# Shaping a nanobody against a SnoaL-like domain-containing protein

Target, a SnoaL-like domain-containing protein: MNHSFLSGIDLLLAYEEIRMVKSRYCRLIDTKQWEALKDVFAPDAVADFSTEGNPIPVLEGRDTIVKVFEDLVDPAVTVHQVHSADIELISPIEARVLSPMEDYVTFPEGSEHKSFHGYGYYHETFVQLDGRWYIKHTRLERLRLDIL

Starting binder, a 126-residue nanobody: QVQLVESGGGLVQPGGSLRLSCAASGFTFDKSIMNWVRQPPGKGLEWVSGITPKGVLTTYADSVEGRFTIIRDNDKKMVYLQMTSLKTEDTAVYYCAKDPLLLRPSPELLEESASEGQGTQVTVSS

A model of the two together, with the target as the first chain:
Amino acid sequence: MNHSFLSGIDLLLAYEEIRMVKSRYCRLIDTKQWEALKDVFAPDAVADFSTEGNPIPVLEGRDTIVKVFEDLVDPAVTVHQVHSADIELISPIEARVLSPMEDYVTFPEGSEHKSFHGYGYYHETFVQLDGRWYIKHTRLERLRLDIL
Amino acid sequence: QVQLVESGGGLVQPGGSLRLSCAASGFTFDKSIMNWVRQPPGKGLEWVSGITPKGVLTTYADSVEGRFTIIRDNDKKMVYLQMTSLKTEDTAVYYCAKDPLLLRPSPELLEESASEGQGTQVTVSS
Repeated sequence: MNHSFLSGIDLLLAYEEIRMVKSRYCRLIDTKQWEALKDVFAPDAVADFSTEGNPIPVLEGRDTIVKVFEDLVDPAVTVHQVHSADIELISPIEARVLSPMEDYVTFPEGSEHKSFHGYGYYHETFVQLDGRWYIKHTRLERLRLDIL
Repeated sequence: QVQLVESGGGLVQPGGSLRLSCAASGFTFDKSIMNWVRQPPGKGLEWVSGITPKGVLTTYADSVEGRFTIIRDNDKKMVYLQMTSLKTEDTAVYYCAKDPLLLRPSPELLEESASEGQGTQVTVSS
């Protein structure tokens, strides 16, 4: 596909900015900075967990997404790591992103929640709004879950 | 020791309503996801509904969505299941369960969590 929408350097900057947004996503979740986490999502972002065979509805809107994440993550100590993302620009302002990921989720001793080490892929769409990149759609494909 | 005490079951006609209660103790209730599961006659456990620790997200099996409402009161360490428009297919022993690592835990995990209580019988019959 022709990438003439962006010059070589502008293309690399877009890739780097997209990867930095996903890195902030991981860090802000793990450090529980919920108001700041809102800034990685487009206002109308969508999070889709239904493909994991669970009954969580598709979450619509960044405020809803972050509020649910806060509710689920606050009781735990988490470490989310993403690895080199595969990025395809489909326009100057839209990218399809596939990120390998793993997470460790540790609950307090005596908790009935099981601590785990999980592996999978984030399947995402990013959009550029007012010169900045945001997550527009995110879906976690979980491939492996080791109970600790 | 974790204890889950279910109550509020009974015999109702189709279309009727019941509210189930679950009193919880022995764990950090306000940091736990809570669920309702049920065991229909002669069948295994089925997940019914779940609620996140602060109640921000509630989830329901397709078969009960729109008819059942899960509610929690963290100050009283209670979880409730408000059931309306009951059908004969809703006949089961209902258990509350604390879990999950997964929103759809394996049957073994469901049985382990639900075993902390005796359940409450709901019978929907004409």

## The site

The site includes a target helix bearing K67, V68, D71 and L72. Around it lie target loops carrying G53 to P57, P75 and A76, and F107 to E112. The binder's second binding loop, CDR2, lies along the helix, while CDR1 and CDR3 reach the surrounding loops. Numbering is sequential along each chain and follows no antibody scheme.

Each design is made from the best one so far, the incumbent, and compared with it. All structures and binding effects are computed, and none is measured experimentally.

## The helix and its flanking loops

Could changing V to P at position 56 cost the binder some of its grip on the target?

Prediction: Yes, the modelled grip loosens sharply. Binder V56 rests against target K67, V68 and D71 and makes a backbone hydrogen bond to D71. With proline, no reliable binding arrangement emerges. Proline lacks a backbone NH and restricts the chain's shape, so it probably disrupts both that bond and the loop around it. The starting design remains the incumbent.

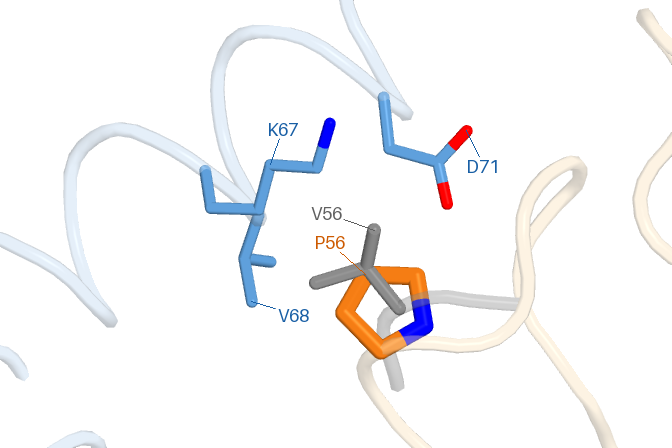
V to P at binder position 56, with the old side chain gray, the new one orange, and target K67, V68 and D71 blue. In every panel, a dashed line is a polar contact in that particular model; the text goes by what most predictions agree on, which may be fewer bonds.

Should the pairing of S to F at position 32 and L to F at position 103 be avoided?

Prediction: No, it boosts predicted binding. Binder S32 only grazes target H113, whereas F32 lies against target P108 and S111. At binder position 103, leucine touches target N54, P55 and I56, and phenylalanine keeps only I56. A large ring at 32 plausibly covers surface that serine cannot reach, but the credit cannot be divided between the two changes. Both carry forward.

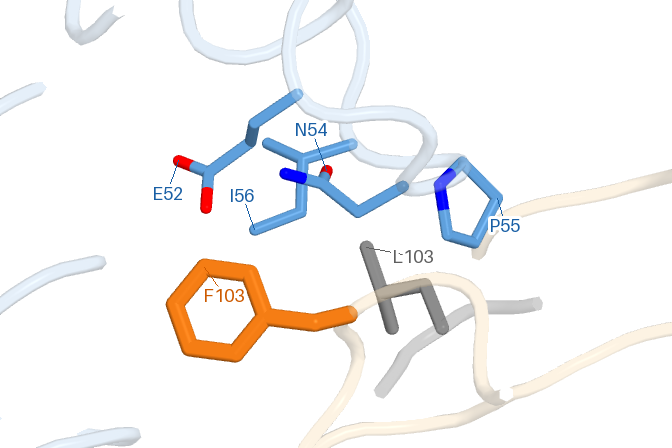
L to F at binder position 103, beside target N54, P55 and I56.

I need a binder at least as good as the incumbent. Does a design with T to S at position 52 and V to I at position 56 clear that bar?

Prediction: Yes, and it is expected to surpass it. Binder S52 keeps threonine's hydrogen bond to target D71 but gives up its packing against D71 and L72. Binder I56 retains valine's contacts except the one with target V68, and binder F103 now reaches target L72. Removing threonine's methyl group may let the loop settle more comfortably, though this pair alone cannot show that. Both changes enter the incumbent.

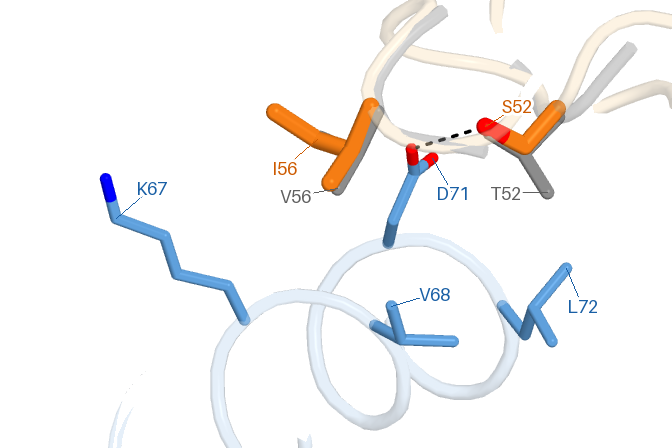
T to S at binder position 52 and V to I at 56, with target K67, V68, D71 and L72.

## CDR3 and the other binding loops

Would one anticipate a design with F to Y at position 103 and P to R at position 105 to bind less well than the incumbent?

Prediction: Yes, much weaker binding is anticipated. Binder F103 touches target I56 and L72 and makes a backbone hydrogen bond to target N54, while binder P105 has no lasting contact. The altered binder cannot be placed with confidence. Tyrosine's hydroxyl may suit those nonpolar neighbours poorly, or losing proline may slacken CDR3. Neither change is kept.

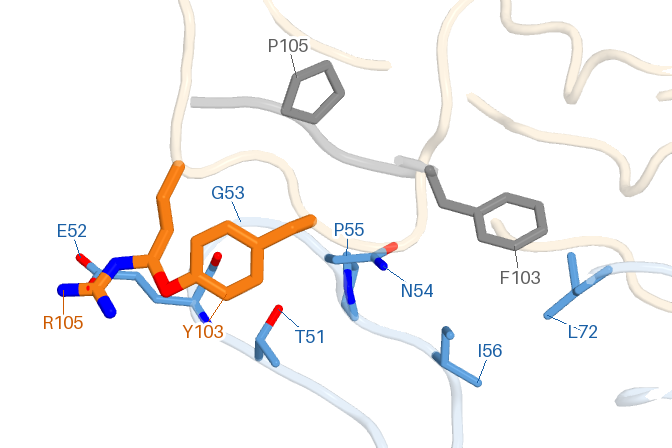
F to Y at binder position 103 and P to R at 105, overlaid on the incumbent's pose near target N54, P55, I56 and L72.

If we introduce S to E at position 52 and L to H at position 101, should we expect the binder to improve?

Prediction: No, expect a steep decline. Binder S52 hydrogen-bonds to target D71, and binder L101 leans on target F107 and F116. The new design has no dependable fit. Glutamate would bring a negative charge beside an aspartate, and histidine would put a polar ring on a greasy patch, so either could be responsible. The incumbent stands.

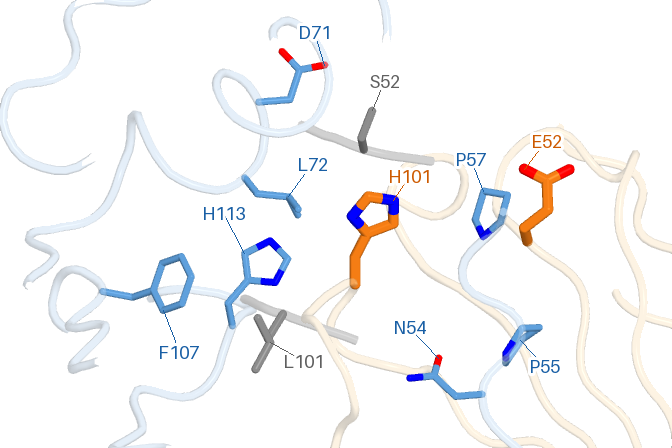
S to E at binder position 52 and L to H at 101, with target D71, L72, F107 and H113.

Is I to V at position 56 something I'd regret ordering, binding-wise?

Prediction: No, it improves computed binding. Binder V56 regains target V68 while keeping K67 and D71. Binder G55 gains a backbone hydrogen bond to target D71 and binder L57 gains contact with target V68, although binder L101 loses target F116. The smaller side chain seems to seat CDR2 better on the helix.

This design becomes the incumbent. It differs from the earlier incumbent that introduced the two phenylalanines only by S52, so serine is itself favored over threonine in this setting.

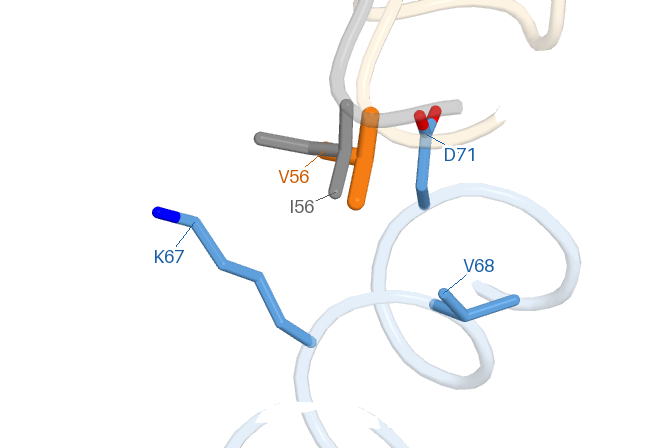
I to V at binder position 56, with target K67, V68 and D71.

Could F to S at position 32, together with F to M at position 103, weaken the binder's hold?

Prediction: Yes, the modelled hold weakens greatly. Binder F32 covers target P108, G110 and S111, and binder F103 meets target P55 and I56. Without the two rings, no trustworthy complex appears. Broad aromatic surfaces probably help on at least one of these target loops, but the pair does not reveal which. Both phenylalanines stay.

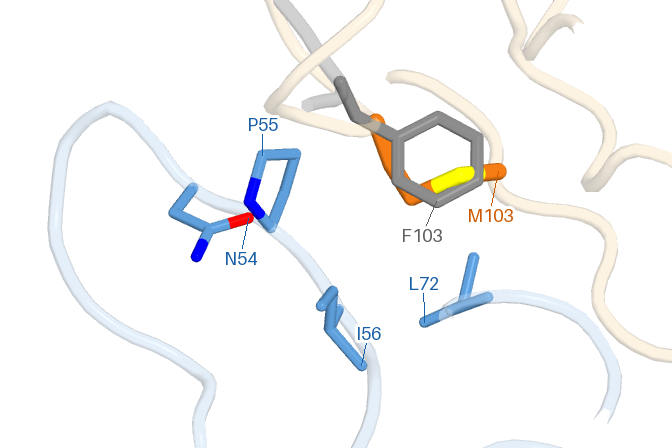
F to M at binder position 103, near target N54, P55, I56 and L72.

## CDR2 along the helix

Should P to A at position 53 be avoided?

Prediction: Yes, predicted binding drops steeply. Binder P53 sits against target D71 and P75, and the alanine design finds no convincing placement. Proline probably supplies both a contact surface and a stiff turn that aims its neighbours at target D71. It is retained.

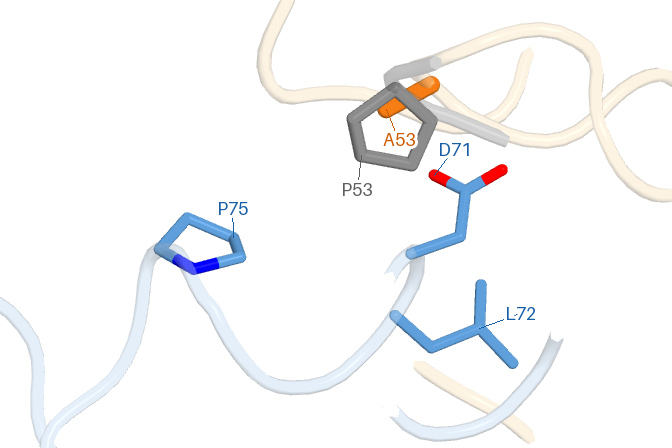
P to A at binder position 53, with target D71, L72 and P75.

I need to match the incumbent or do better. Does L to A at position 57 manage that?

Prediction: No, it is expected to fall far short. Binder L57 spans target I56 and P57 in the loop and V68 on the helix. With alanine, the binder's position becomes uncertain. A lone methyl group is presumably too short to bridge these nonpolar residues, and leucine stays.

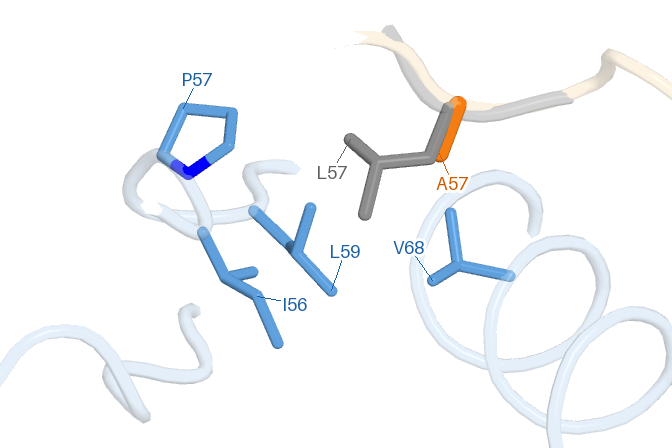
L to A at binder position 57, overlaid on the incumbent's pose beside target I56, P57, L59 and V68.

Would one anticipate poorer binding from S to Y at position 52?

Prediction: Yes, far poorer binding is anticipated. Binder S52 offers a hydroxyl to target D71, and the tyrosine design yields no reliable arrangement. Tyrosine also has a hydroxyl, but carries it at the end of a bulky ring that probably crowds the helix. The change is dropped.

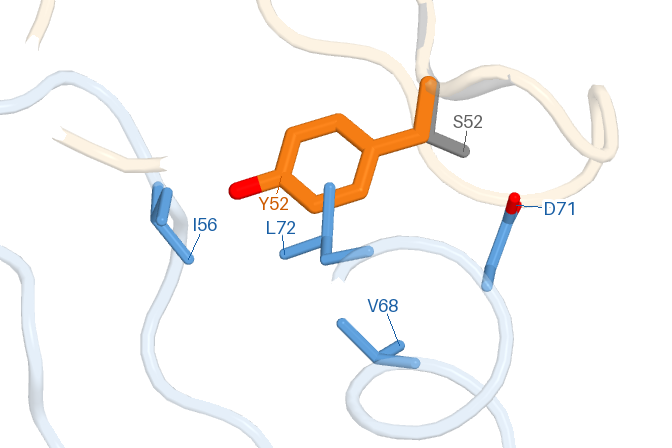
S to Y at binder position 52, overlaid on the incumbent's pose near target I56, V68, D71 and L72.

If we introduce S to T at position 52 and G to V at position 55, should we expect an improvement?

Prediction: No, expect a large decline. Binder S52 and the backbone of binder G55 both hydrogen-bond to target D71, and the new design has no well-defined placement. Earlier designs accommodate threonine at 52, which makes valine the likelier culprit, though it is not tested alone. Glycine may allow a turn that a branched residue resists. Neither change carries forward.

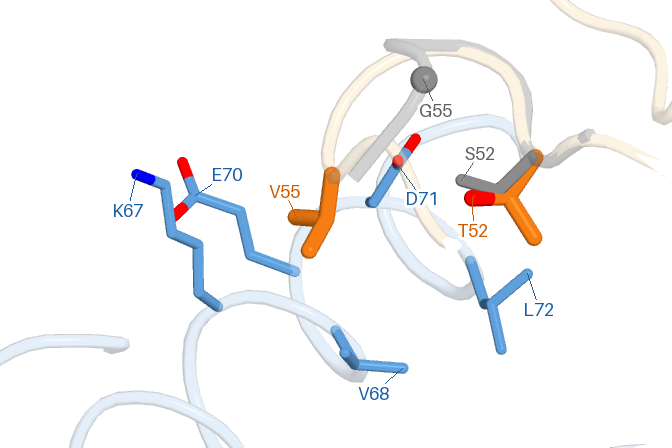
S to T at binder position 52 and G to V at 55, overlaid on the incumbent's pose with target K67, E70, D71 and L72.

## The nonpolar patches

Would I regret ordering L to M at position 101?

Prediction: Probably, since computed binding gets much worse. Binder L101 touches target A76 and F107, whereas M101 touches target F107 and F116. Target G110 also loses its contact with binder F32 and the hydrogen bond from binder K98 to its backbone. Leucine's branched shape may position the neighbouring loops better than flexible methionine does. The incumbent is unchanged.

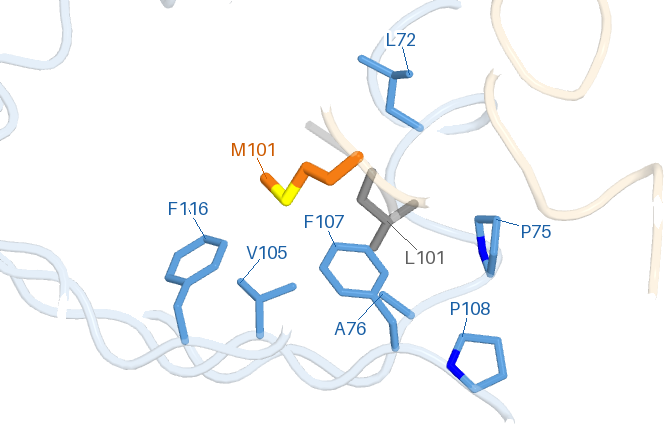
L to M at binder position 101, among target A76, V105, F107 and F116.

Could L to M at position 57 cost the binder some grip?

Prediction: Yes, the modelled grip loosens a great deal. Binder M57 meets the same target residues as leucine, I56, P57 and V68, so the local contacts do not explain the result. Farther away, binder K31 loses target P108, and binder F32 loses target P108 and S111, which suggests a shift in how the whole binder sits. Leucine is kept.

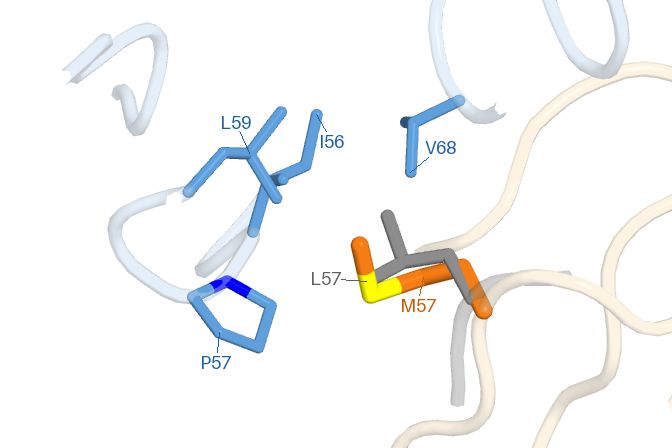
L to M at binder position 57, with target I56, P57, L59 and V68.

## Target D71 and the rim of the site

Should V to D at position 56, combined with E to H at position 112, be avoided?

Prediction: Yes, predicted binding falls heavily. Binder V56 lies against target K67, V68 and D71, while binder E112 only brushes the target's own E112. The altered binder has no credible fit. Aspartate would replace nonpolar packing with a like charge near target D71, a plausible cause, although the histidine may contribute. Both changes are discarded.

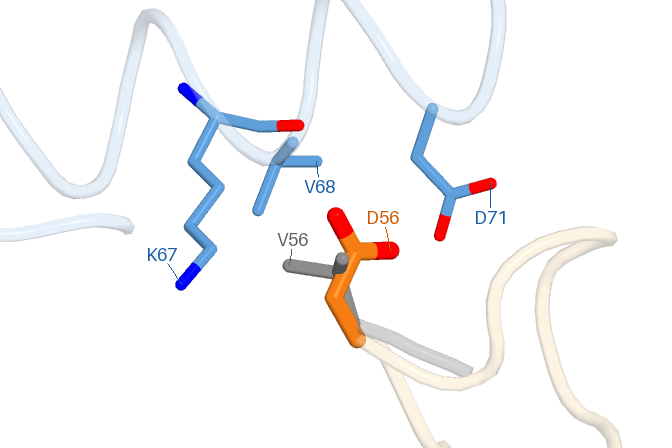
V to D at binder position 56, overlaid on the incumbent's pose with target K67, V68 and D71.

I need a binder no worse than the incumbent. Does P to H at position 53 with T to F at position 59 clear that bar?

Prediction: No, it is expected to miss by a wide margin. Binder P53 contacts target D71 and P75, and binder T59 contacts target P55. The new complex is too uncertain to read contacts from. As with alanine at 53, losing proline may unsettle the turn, and either new ring could add crowding. The incumbent stays.

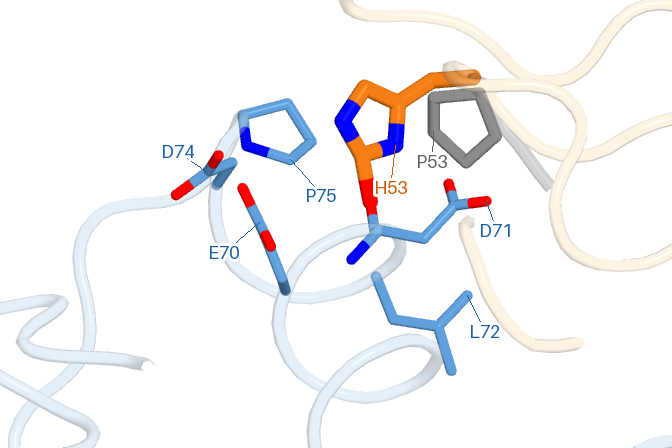
P to H at binder position 53, near target E70, D71, D74 and P75.

Would one anticipate weaker binding from K to W at position 31 plus S to R at position 52?

Prediction: Yes, far weaker binding is anticipated. Binder K31 lies along target P75 and P108, and binder S52 hydrogen-bonds to target D71. No dependable placement remains after the changes. Arginine could in principle pair with aspartate, but its bulk may not fit, in keeping with the glutamate and tyrosine designs at 52. Tryptophan's share is unknown, and neither change is kept.

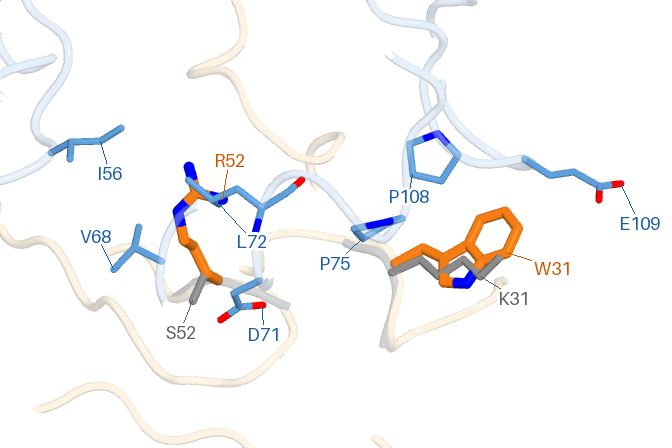
K to W at binder position 31 and S to R at 52, overlaid on the incumbent's pose with target D71, L72, P75 and P108.

## The whole interface

The best design overall carries S to F at position 32, T to S at position 52 and L to F at position 103, with position 56 back at its original valine. It is predicted to bind far better than the starting design, and its interface is modelled with confidence.

Final binder: QVQLVESGGGLVQPGGSLRLSCAASGFTFDKFIMNWVRQPPGKGLEWVSGISPKGVLTTYADSVEGRFTIIRDNDKKMVYLQMTSLKTEDTAVYYCAKDPLLFRPSPELLEESASEGQGTQVTVSS

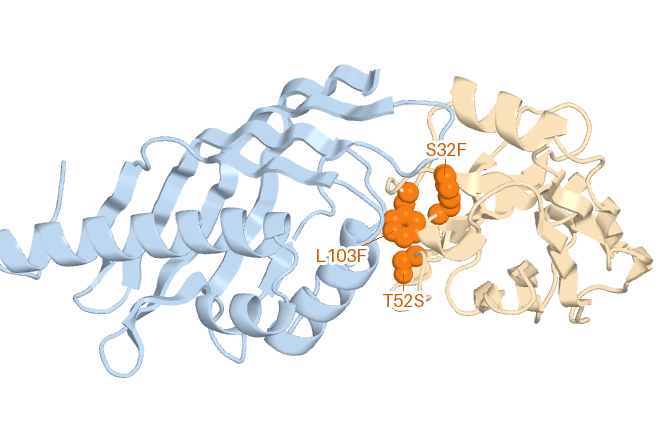
The whole final complex, with the target pale blue, the binder pale orange and the side chains that differ from the start as orange spheres.

## What this target wants from a binder

The predictions favor a compact CDR2 wrapped around target D71, which takes hydrogen bonds from binder S52 and the backbone of binder K54, G55 and V56. The preferred loop has a small hydroxyl at 52, proline at 53, glycine at 55 and valine at 56.

Around this centre, they favor nonpolar side chains of particular shapes. Binder L57 bridges target I56, P57 and V68, and binder L101 meets target A76 and F107. Phenylalanines at binder positions 32 and 103, supported as a pair, cover the target loops at P108 and P55 respectively. Binder K98 adds a salt bridge to target E112, though no design tests it.

The predictions argue against bulk or charge at binder position 52, replacing proline at 53, putting proline at 56, shortening leucine at 57, and exchanging either leucine for methionine. Valine at 55 and aspartate at 56 also look unfavorable, although that evidence comes only from paired changes.